Nanobody mutations against a RidA family protein

The binder covers a patch on a RidA family protein from Alphaproteobacteria where a helical stretch bearing proline, tryptophan and leucine meets several loops. All structures and outcomes here are model predictions, and none has been checked by experiment.

Target sequence: MSEAGRDRLRVTTGAPWEDLVAYRRAVRVGDQVFVAGTVAVDDAGQPFAPGDAGAQASRCLEIIAQALEKAGSHISHVVRTRLFVIDMSLETQRAVGQAHRKVFADFPPACSMIGVAALAGPDFIIEIEADAVIPPGA

Starting nanobody: QVQLVETGGGLVQAGGSLRLSCATSGFKIRYSISGWYRQAPGKERELVASIDFVGFTDYADSVKGRFTISRDNAKNTISLEMNSLKPDDTAVYYCNIKSVFGEGVDNWGQGTQVTVSS

A model of the two together, with the target as the first chain:
């Protein structure tokens, strides 16, 4: 479900956390879409694939793609990704990088991968945020 | 499979205390809003207390200062400490959970009867 505001479109999933801390899944302003930091959750909102950084990265990107479509955009419009990881091991970098490449090989965004101390809970290894710019005449 | 089982109900004298417990399985309550609701005969189910995934609590005005909700993420349990009980607290008490990050689909227990005599 998306919320329309004057000059802004706000995408919601109905998740209670959105209202509790005042955020939305994505916000669109004109041709720009800002997708909230996304952790890997299944359809029931439970952690997806704990311990598997690659599977979690792919799931994050799937959720981001769904949010972009609800905003009238598409995953190919993404111009910036930020990848926040708990453990910056070479194994994690490789697994996350491969998941990212699988999605973005034909339209690579500007990307940052950053090690962080903690995420929303111990079952999450990665959080991804994305910004998109819808091309003219798209 | 998600399961919620309430225990701790019963008959108690006015002014007494009870502790309700909700054992949950099939998901992690750490990522949920947890709550206790109650329903007296002929009335709508009402929120009694809730606790969100970062620990903020909310209480019905009628129970503030008397009831305390808590949770134990390691044991996957939610508790309601009920003090200074009144006959008006008589109801079936239901445990409820909903996911914080997904659609807020409610999961309910079967309920436990609390009867406050006076």
């Amino acid at each position: 479900m998306s919320e329309a505001g004057r000059d802004r479109l706000r995408v919601t999933t109905g998740a209670p956390w959105e209202d509790l801390v005042a955020y939305r899944r994505a916000v669109r302003v004109g041709d720009q879409v800002f997708v909230a930091g996304t952790v890997a959750v299944d359809d029931a909102g439970q952690p997806f694939a704990p311990g598997d950084a690659g599977a979690q990265a792919s799931r994050c990107l799937e959720i981001i793609a769904q949010a972009l479509e609800k905003a009238g955009s598409h995953i190919s419009h993404v111009v910036r990704t930020r990848l926040f990881v708990i453990d910056m091991s070479l194994e994690t970098q490789r697994a996350v990088g491969q998941a990212h490449r699988k999605v973005f090989a034909d339209f690579p965004p500007a990307c940052s991968m950053i090690g962080v101390a903690a995420l929303a809970g111990p079952d999450f290894i990665i959080e991804i945020e994305a910004d998109a710019v819808i091309p003219p005449g798209a | 499979q998600v399961q919620l089982v309430e225990t701790g109900g019963g008959l108690v004298q006015a002014g007494g205390s009870l502790r309700l417990s909700c054992a949950t399985s099939g998901f992690k309550i750490r990522y949920s809003i947890s709550g206790w609701y109650r329903q007296a005969p002929g009335k709508e189910r009402e929120l009694v207390a809730s606790i969100d995934f970062v620990g903020f609590t909310d209480y019905a005005d009628s129970v503030k200062g008397r009831f305390t909700i808590s949770r134990d993420n390691a044991k996957n349990t939610i508790s309601l400490e009920m003090n200074s009980l009144k006959p008006d607290d008589t109801a079936v008490y239901y445990c409820n959970i909903k996911s914080v990050f997904g659609e807020g689909v409610d999961n309910w227990g079967q309920g436990t009867q609390v009867t406050v005599s006076s």

Numbering runs sequentially along each chain, without an antibody scheme. The binder's CDR1 reaches the target loops around Q46 and D123 and the helix at P16 and L20. CDR2 and CDR3 meet target W17, and CDR3 also follows the V41 to G45 loop. Mutations are always in the binder, and each variant is built on the reference, the best design so far, initially the starting nanobody.

In the presence of R30I+F53Y+F101Y, predicted binding to the target appears diminished. In the reference, R30 rests on target P122, F53 on W17, and F101 on W17, V41 and F124. The variant has no reliable pose, so the effect of adding hydroxyls to these rings cannot be read from contacts.

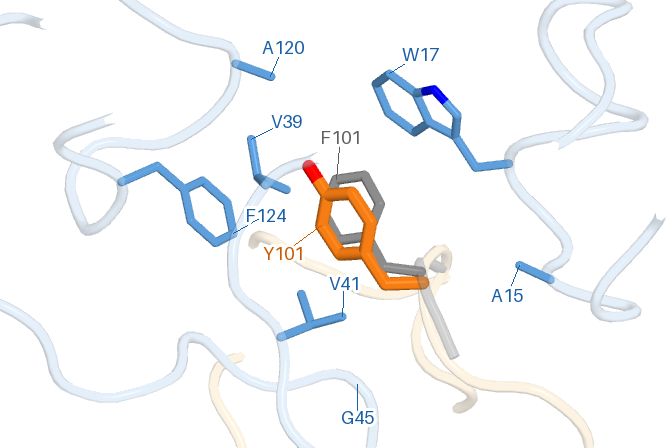
F101Y near target W17, V41 and F124, with the old side chain gray, the new one orange and target residues blue. Here and below, any dashes link polar atoms that lie close in one sampled model; the discussion ignores those that don't recur across predictions.

R30T+I33M+V100D appears detrimental to modelled binding and leaves the pose uncertain. I33 normally meets target P16 and L20, while V100 lies against W17 and hydrogen-bonds to it backbone to backbone. A carboxylate may be poorly accommodated beside that ring.

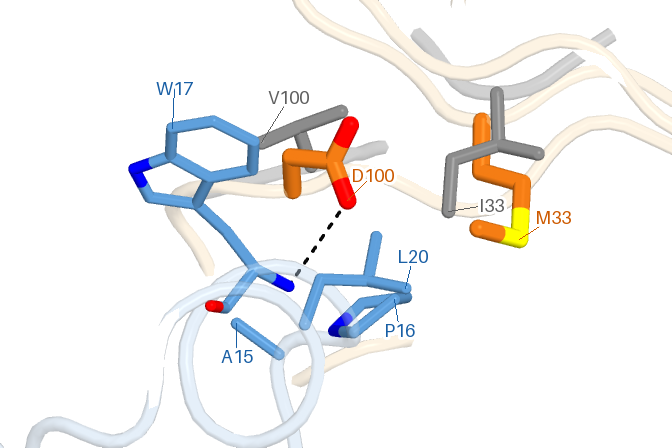
V100D and I33M near target P16, W17 and L20.

R30G+Y31F+F53A, compared with the reference, is predicted to reduce affinity sharply, with no dependable pose. Binder Y31 sits among target P47, G121, D123 and F124 and hydrogen-bonds to the side chain and backbone of D123. Phenylalanine lacks its hydroxyl, while the other mutations strip away side chains that cover P122 and W17.

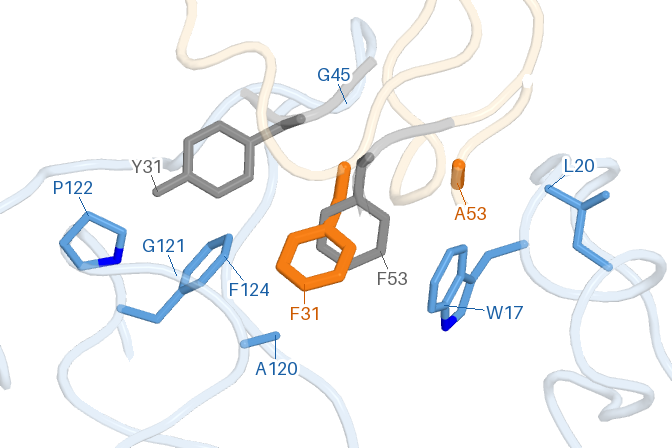
Y31F and F53A near target W17, G121, P122 and F124.

Under S99E+F101V+E103V, predicted affinity goes down steeply, and the binder cannot be placed with confidence. In CDR3, S99 hydrogen-bonds to the target backbone at A44 and G45, whereas E103 only grazes T13. Glutamate may be too long for position 99, and valine cannot fill the space of the F101 ring.

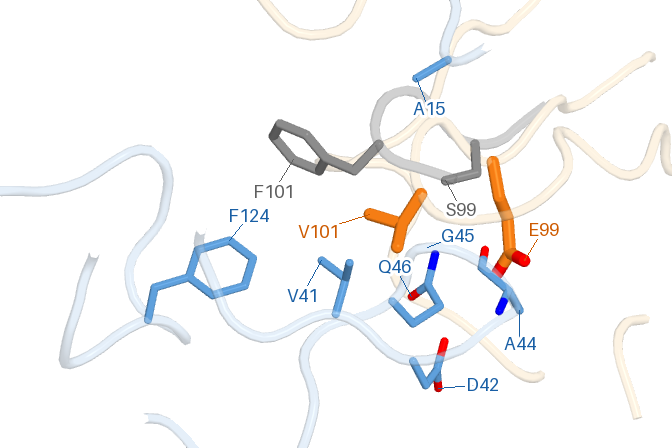
F101V and S99E, overlaid on the reference pose, near target V41, A44, G45 and F124.

Relative to the reference, S99M+V100M+G102Y is predicted to make a much poorer binder, without a settled pose. G102 skims target G14 to P16 and G45. All three side chains grow where CDR3 runs close to the target backbone, so crowding is plausible.

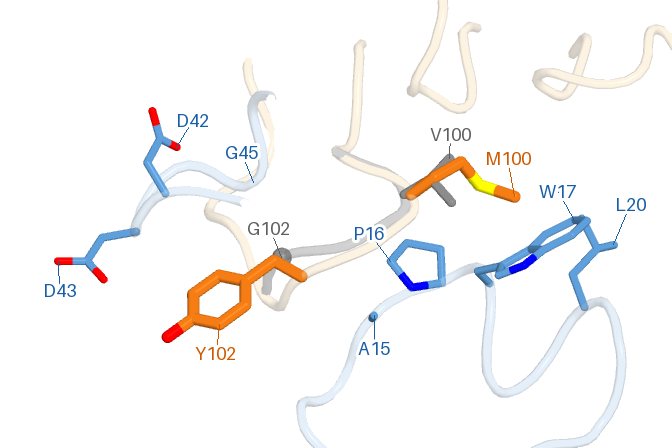
G102Y and V100M near target P16, W17, D43 and G45.

Computed binding strength for the F101P+G102L variant seems far lower than for the reference, and no trustworthy pose emerges. Proline removes the ring that meets target W17, V41 and F124. It also restricts the backbone just as the neighbouring glycine's flexibility is lost, which could reshape CDR3.

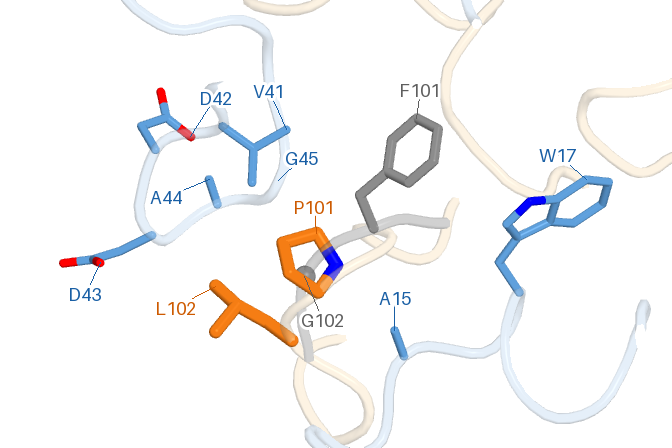
F101P and G102L, overlaid on the reference pose, near target W17, V41 and D43.

With F27L+Y31K+F53L present, modelled binding appears greatly diminished and the pose is unresolved. The mutations remove aromatic rings from beside target Q46, F124 and W17, respectively. Lysine could in principle pair with D123, but would not reproduce the flat surface of Y31.

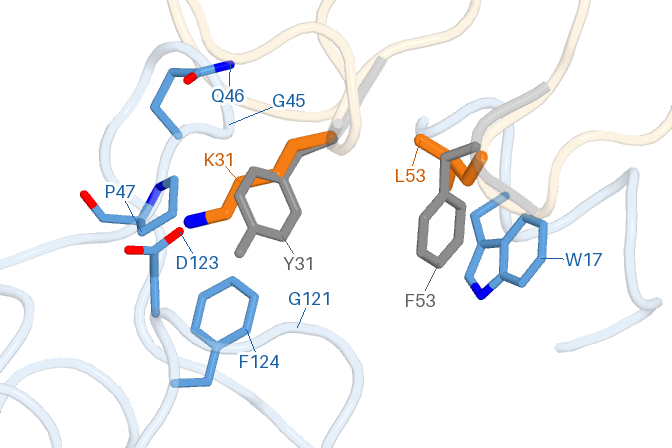
Y31K and F53L, overlaid on the reference pose, near target W17, P47, D123 and F124.

Y31M+V54F+S99Q appears strongly detrimental to predicted binding, again without a firm pose. Methionine cannot supply the tyrosine hydroxyl near target D123. The other mutations add bulk where V54 meets W17 and where S99 approaches the A44 and G45 backbone.

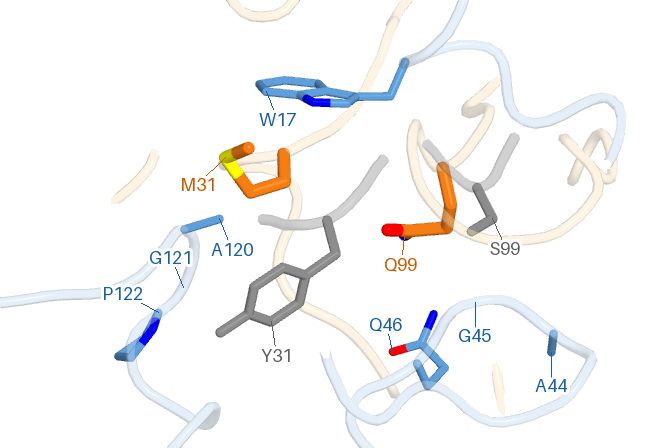
Y31M and S99Q near target W17, A44, G45 and G121.

F27S+V100A+E103K, compared with the reference, is predicted to enhance affinity. S27 replaces a packing contact on target Q46 with a hydrogen bond. A100 gives up packing against W17 but keeps the backbone bond. K103 brushes T13, G14 and D43, and its positive charge may suit that acidic loop, although no salt bridge appears. Elsewhere, K98 leaves P16, S99 loses its bond to G45, and F101 loses V41. All three mutations carry forward in the new reference.

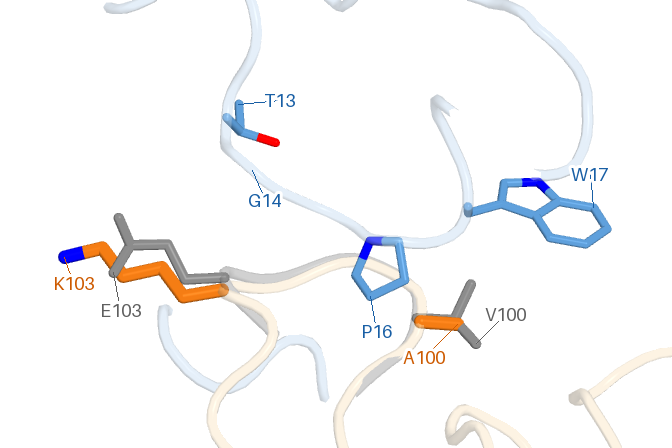
V100A and E103K near target T13, G14, P16 and W17.

Under K28R+Y31K+G104A, computed affinity goes down markedly, with no credible pose. Binder K28 makes a backbone hydrogen bond to target Q46 and a salt bridge with D123, while G104 lies lightly against G14 and P16. Arginine preserves the charge, so the loss of Y31 is the likelier cause, though it is not isolated.

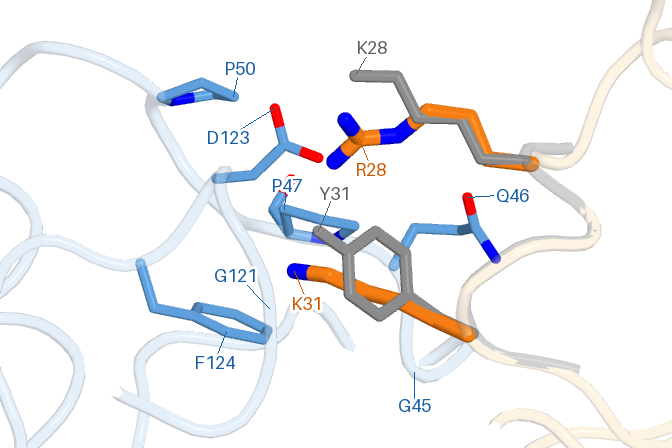
Y31K and K28R, overlaid on the reference pose, near target Q46, P47, D123 and F124.

Relative to the reference, K28G+R30Y+F53L makes the nanobody a poorer predicted binder. Y30 extends from target P122 onto G121, and L53 stays against W17. G28, however, loses both the D123 salt bridge and the Q46 bond, and S27 also stops hydrogen-bonding to Q46. These polar losses probably outweigh the restored contacts of K98 with P16 and S99 with G45.

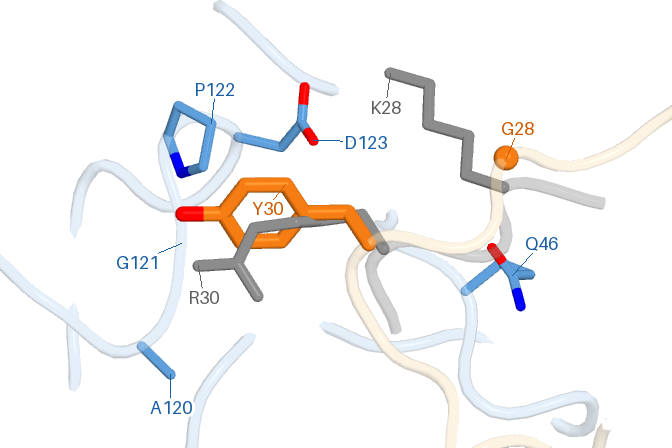
R30Y and K28G near target Q46, G121, P122 and D123.

Predicted binding strength for the S27G+F53D variant seems much lower than for the reference, and its placement is uncertain. Glycine removes the serine hydroxyl near target Q46. Aspartate puts a charge where F53 covers W17, a likely mismatch with that largely nonpolar ring.

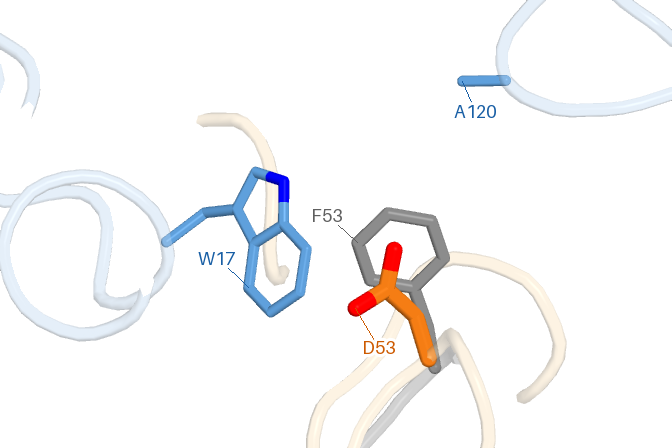
F53D near target W17 and A120.

In the presence of F53L+G102V, modelled binding appears enhanced. L53 keeps the contact with target W17. V102 settles against D43, A44 and G45, which glycine only skimmed, suggesting that a compact branched side chain fits this loop. Binder K103 now rests on G14 and V105 on A44, while S99 loses its bond to A44. The pair joins the reference, with neither mutation tested alone.

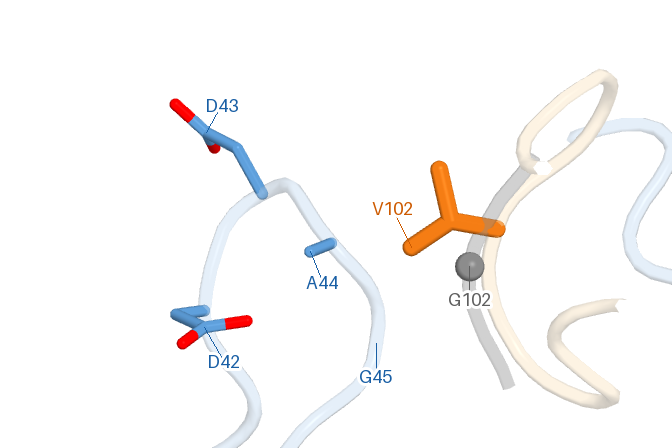
G102V near target D42, D43, A44 and G45.

S99G+A100E+F101Y appears highly detrimental to computed binding. G99 remains only loosely engaged. E100 keeps the backbone bond and adds packing against target P16 and W17. Y101 adds F124 to the W17 and V41 contacts that F101 has in this reference, and binder D52 replaces I33 against L20. The contacts alone do not explain the drop, but burying a glutamate or loosening the loop with glycine could.

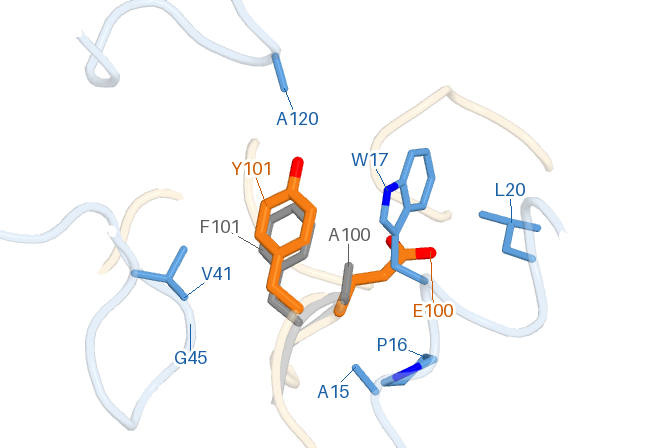
F101Y and A100E near target P16, W17, L20 and V41.

Y31R+L53F, compared with the reference, is predicted to reduce affinity greatly and gives no reliable pose. Phenylalanine at 53 met target W17 in earlier references, so suspicion falls mainly on arginine. A positive charge near D123 seems no substitute for the tyrosine's ring and hydrogen bonds.

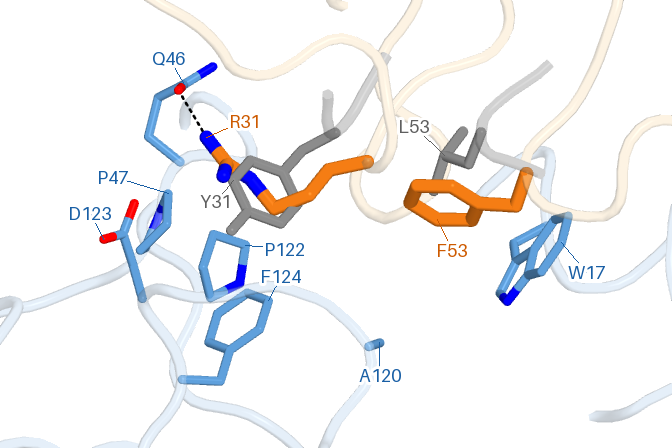
Y31R and L53F near target W17, P47, D123 and F124.

Under R30Y+S99A+F101Y, predicted affinity goes up. Y30 covers target G121 as well as P122. A99 stays lightly against P16, A44 and G45, where serine had already lost its hydrogen bonds, and Y101 retains W17 and V41. The broader CDR1 contact may help, but both tyrosines also occur in weaker variants, so neither earns sole credit. This variant becomes the reference.

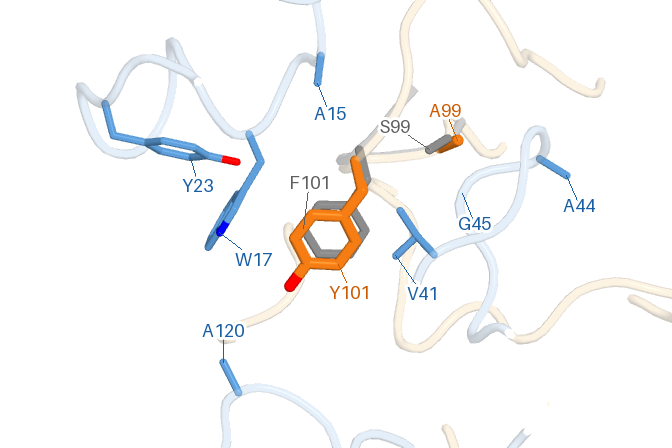
F101Y and S99A near target W17, V41, A44 and G45.

Relative to the reference, S27F+V54L+V102K is expected to make a poorer binder. F27 trades the hydrogen bond with target Q46 for packing, and L54 still meets W17. K102 touches D43 and G45 but loses A44 and forms no salt bridge. Binder D52 displaces I33 at L20, and Y101 gains V39. The lost Q46 bond and poorer loop fit may account for the decline.

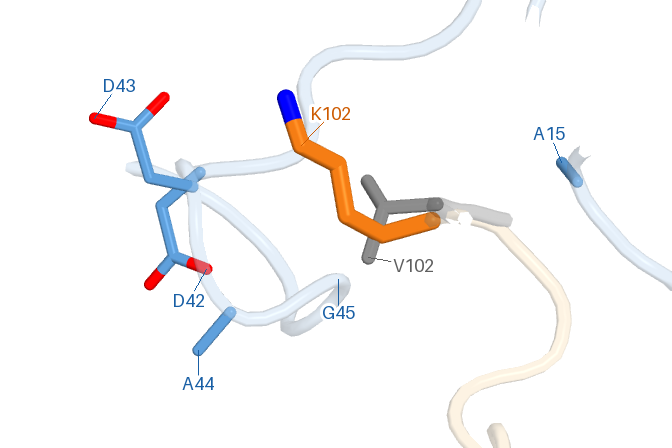
V102K near target D42, D43, A44 and G45.

The best design overall carries F27S+R30Y+F53L+S99A+V100A+F101Y+G102V+E103K. It has a confidently modelled interface and is predicted to bind far better than the starting nanobody.

Final sequence: QVQLVETGGGLVQAGGSLRLSCATSGSKIYYSISGWYRQAPGKERELVASIDLVGFTDYADSVKGRFTISRDNAKNTISLEMNSLKPDDTAVYYCNIKAAYVKGVDNWGQGTQVTVSS

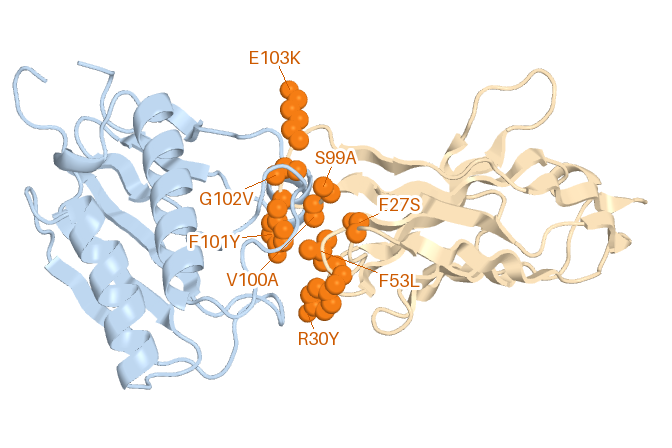
The final complex, with the target pale blue, the binder pale orange and side chains that differ from the start as orange spheres.

The predictions favor a binder that holds target Q46 and D123 through CDR1 while surrounding W17 with CDR2 and CDR3, although mutations always came in groups and individual preferences are inferred. In CDR1, they favor Y31 for its ring and its bonds to D123, K28 for the salt bridge, a small hydrogen-bonding residue at 27, tyrosine at 30 over G121 and P122, and nonpolar I33 against L20. Every variant replacing Y31 is predicted to bind far worse.

Around target W17, the models favor nonpolar side chains at binder 53 and 54, alongside D52, and an aromatic ring at 101 that also reaches V41. Small residues suit 99 and 100, with the backbone of 100 bonded to W17. Compact V102 and V105 fit the loop around A44, and K103 lies against G14. The predictions discourage acidic residues at 53 and 100, long side chains or glycine at 99, larger residues than valine at 102, and loss of the ring at 101.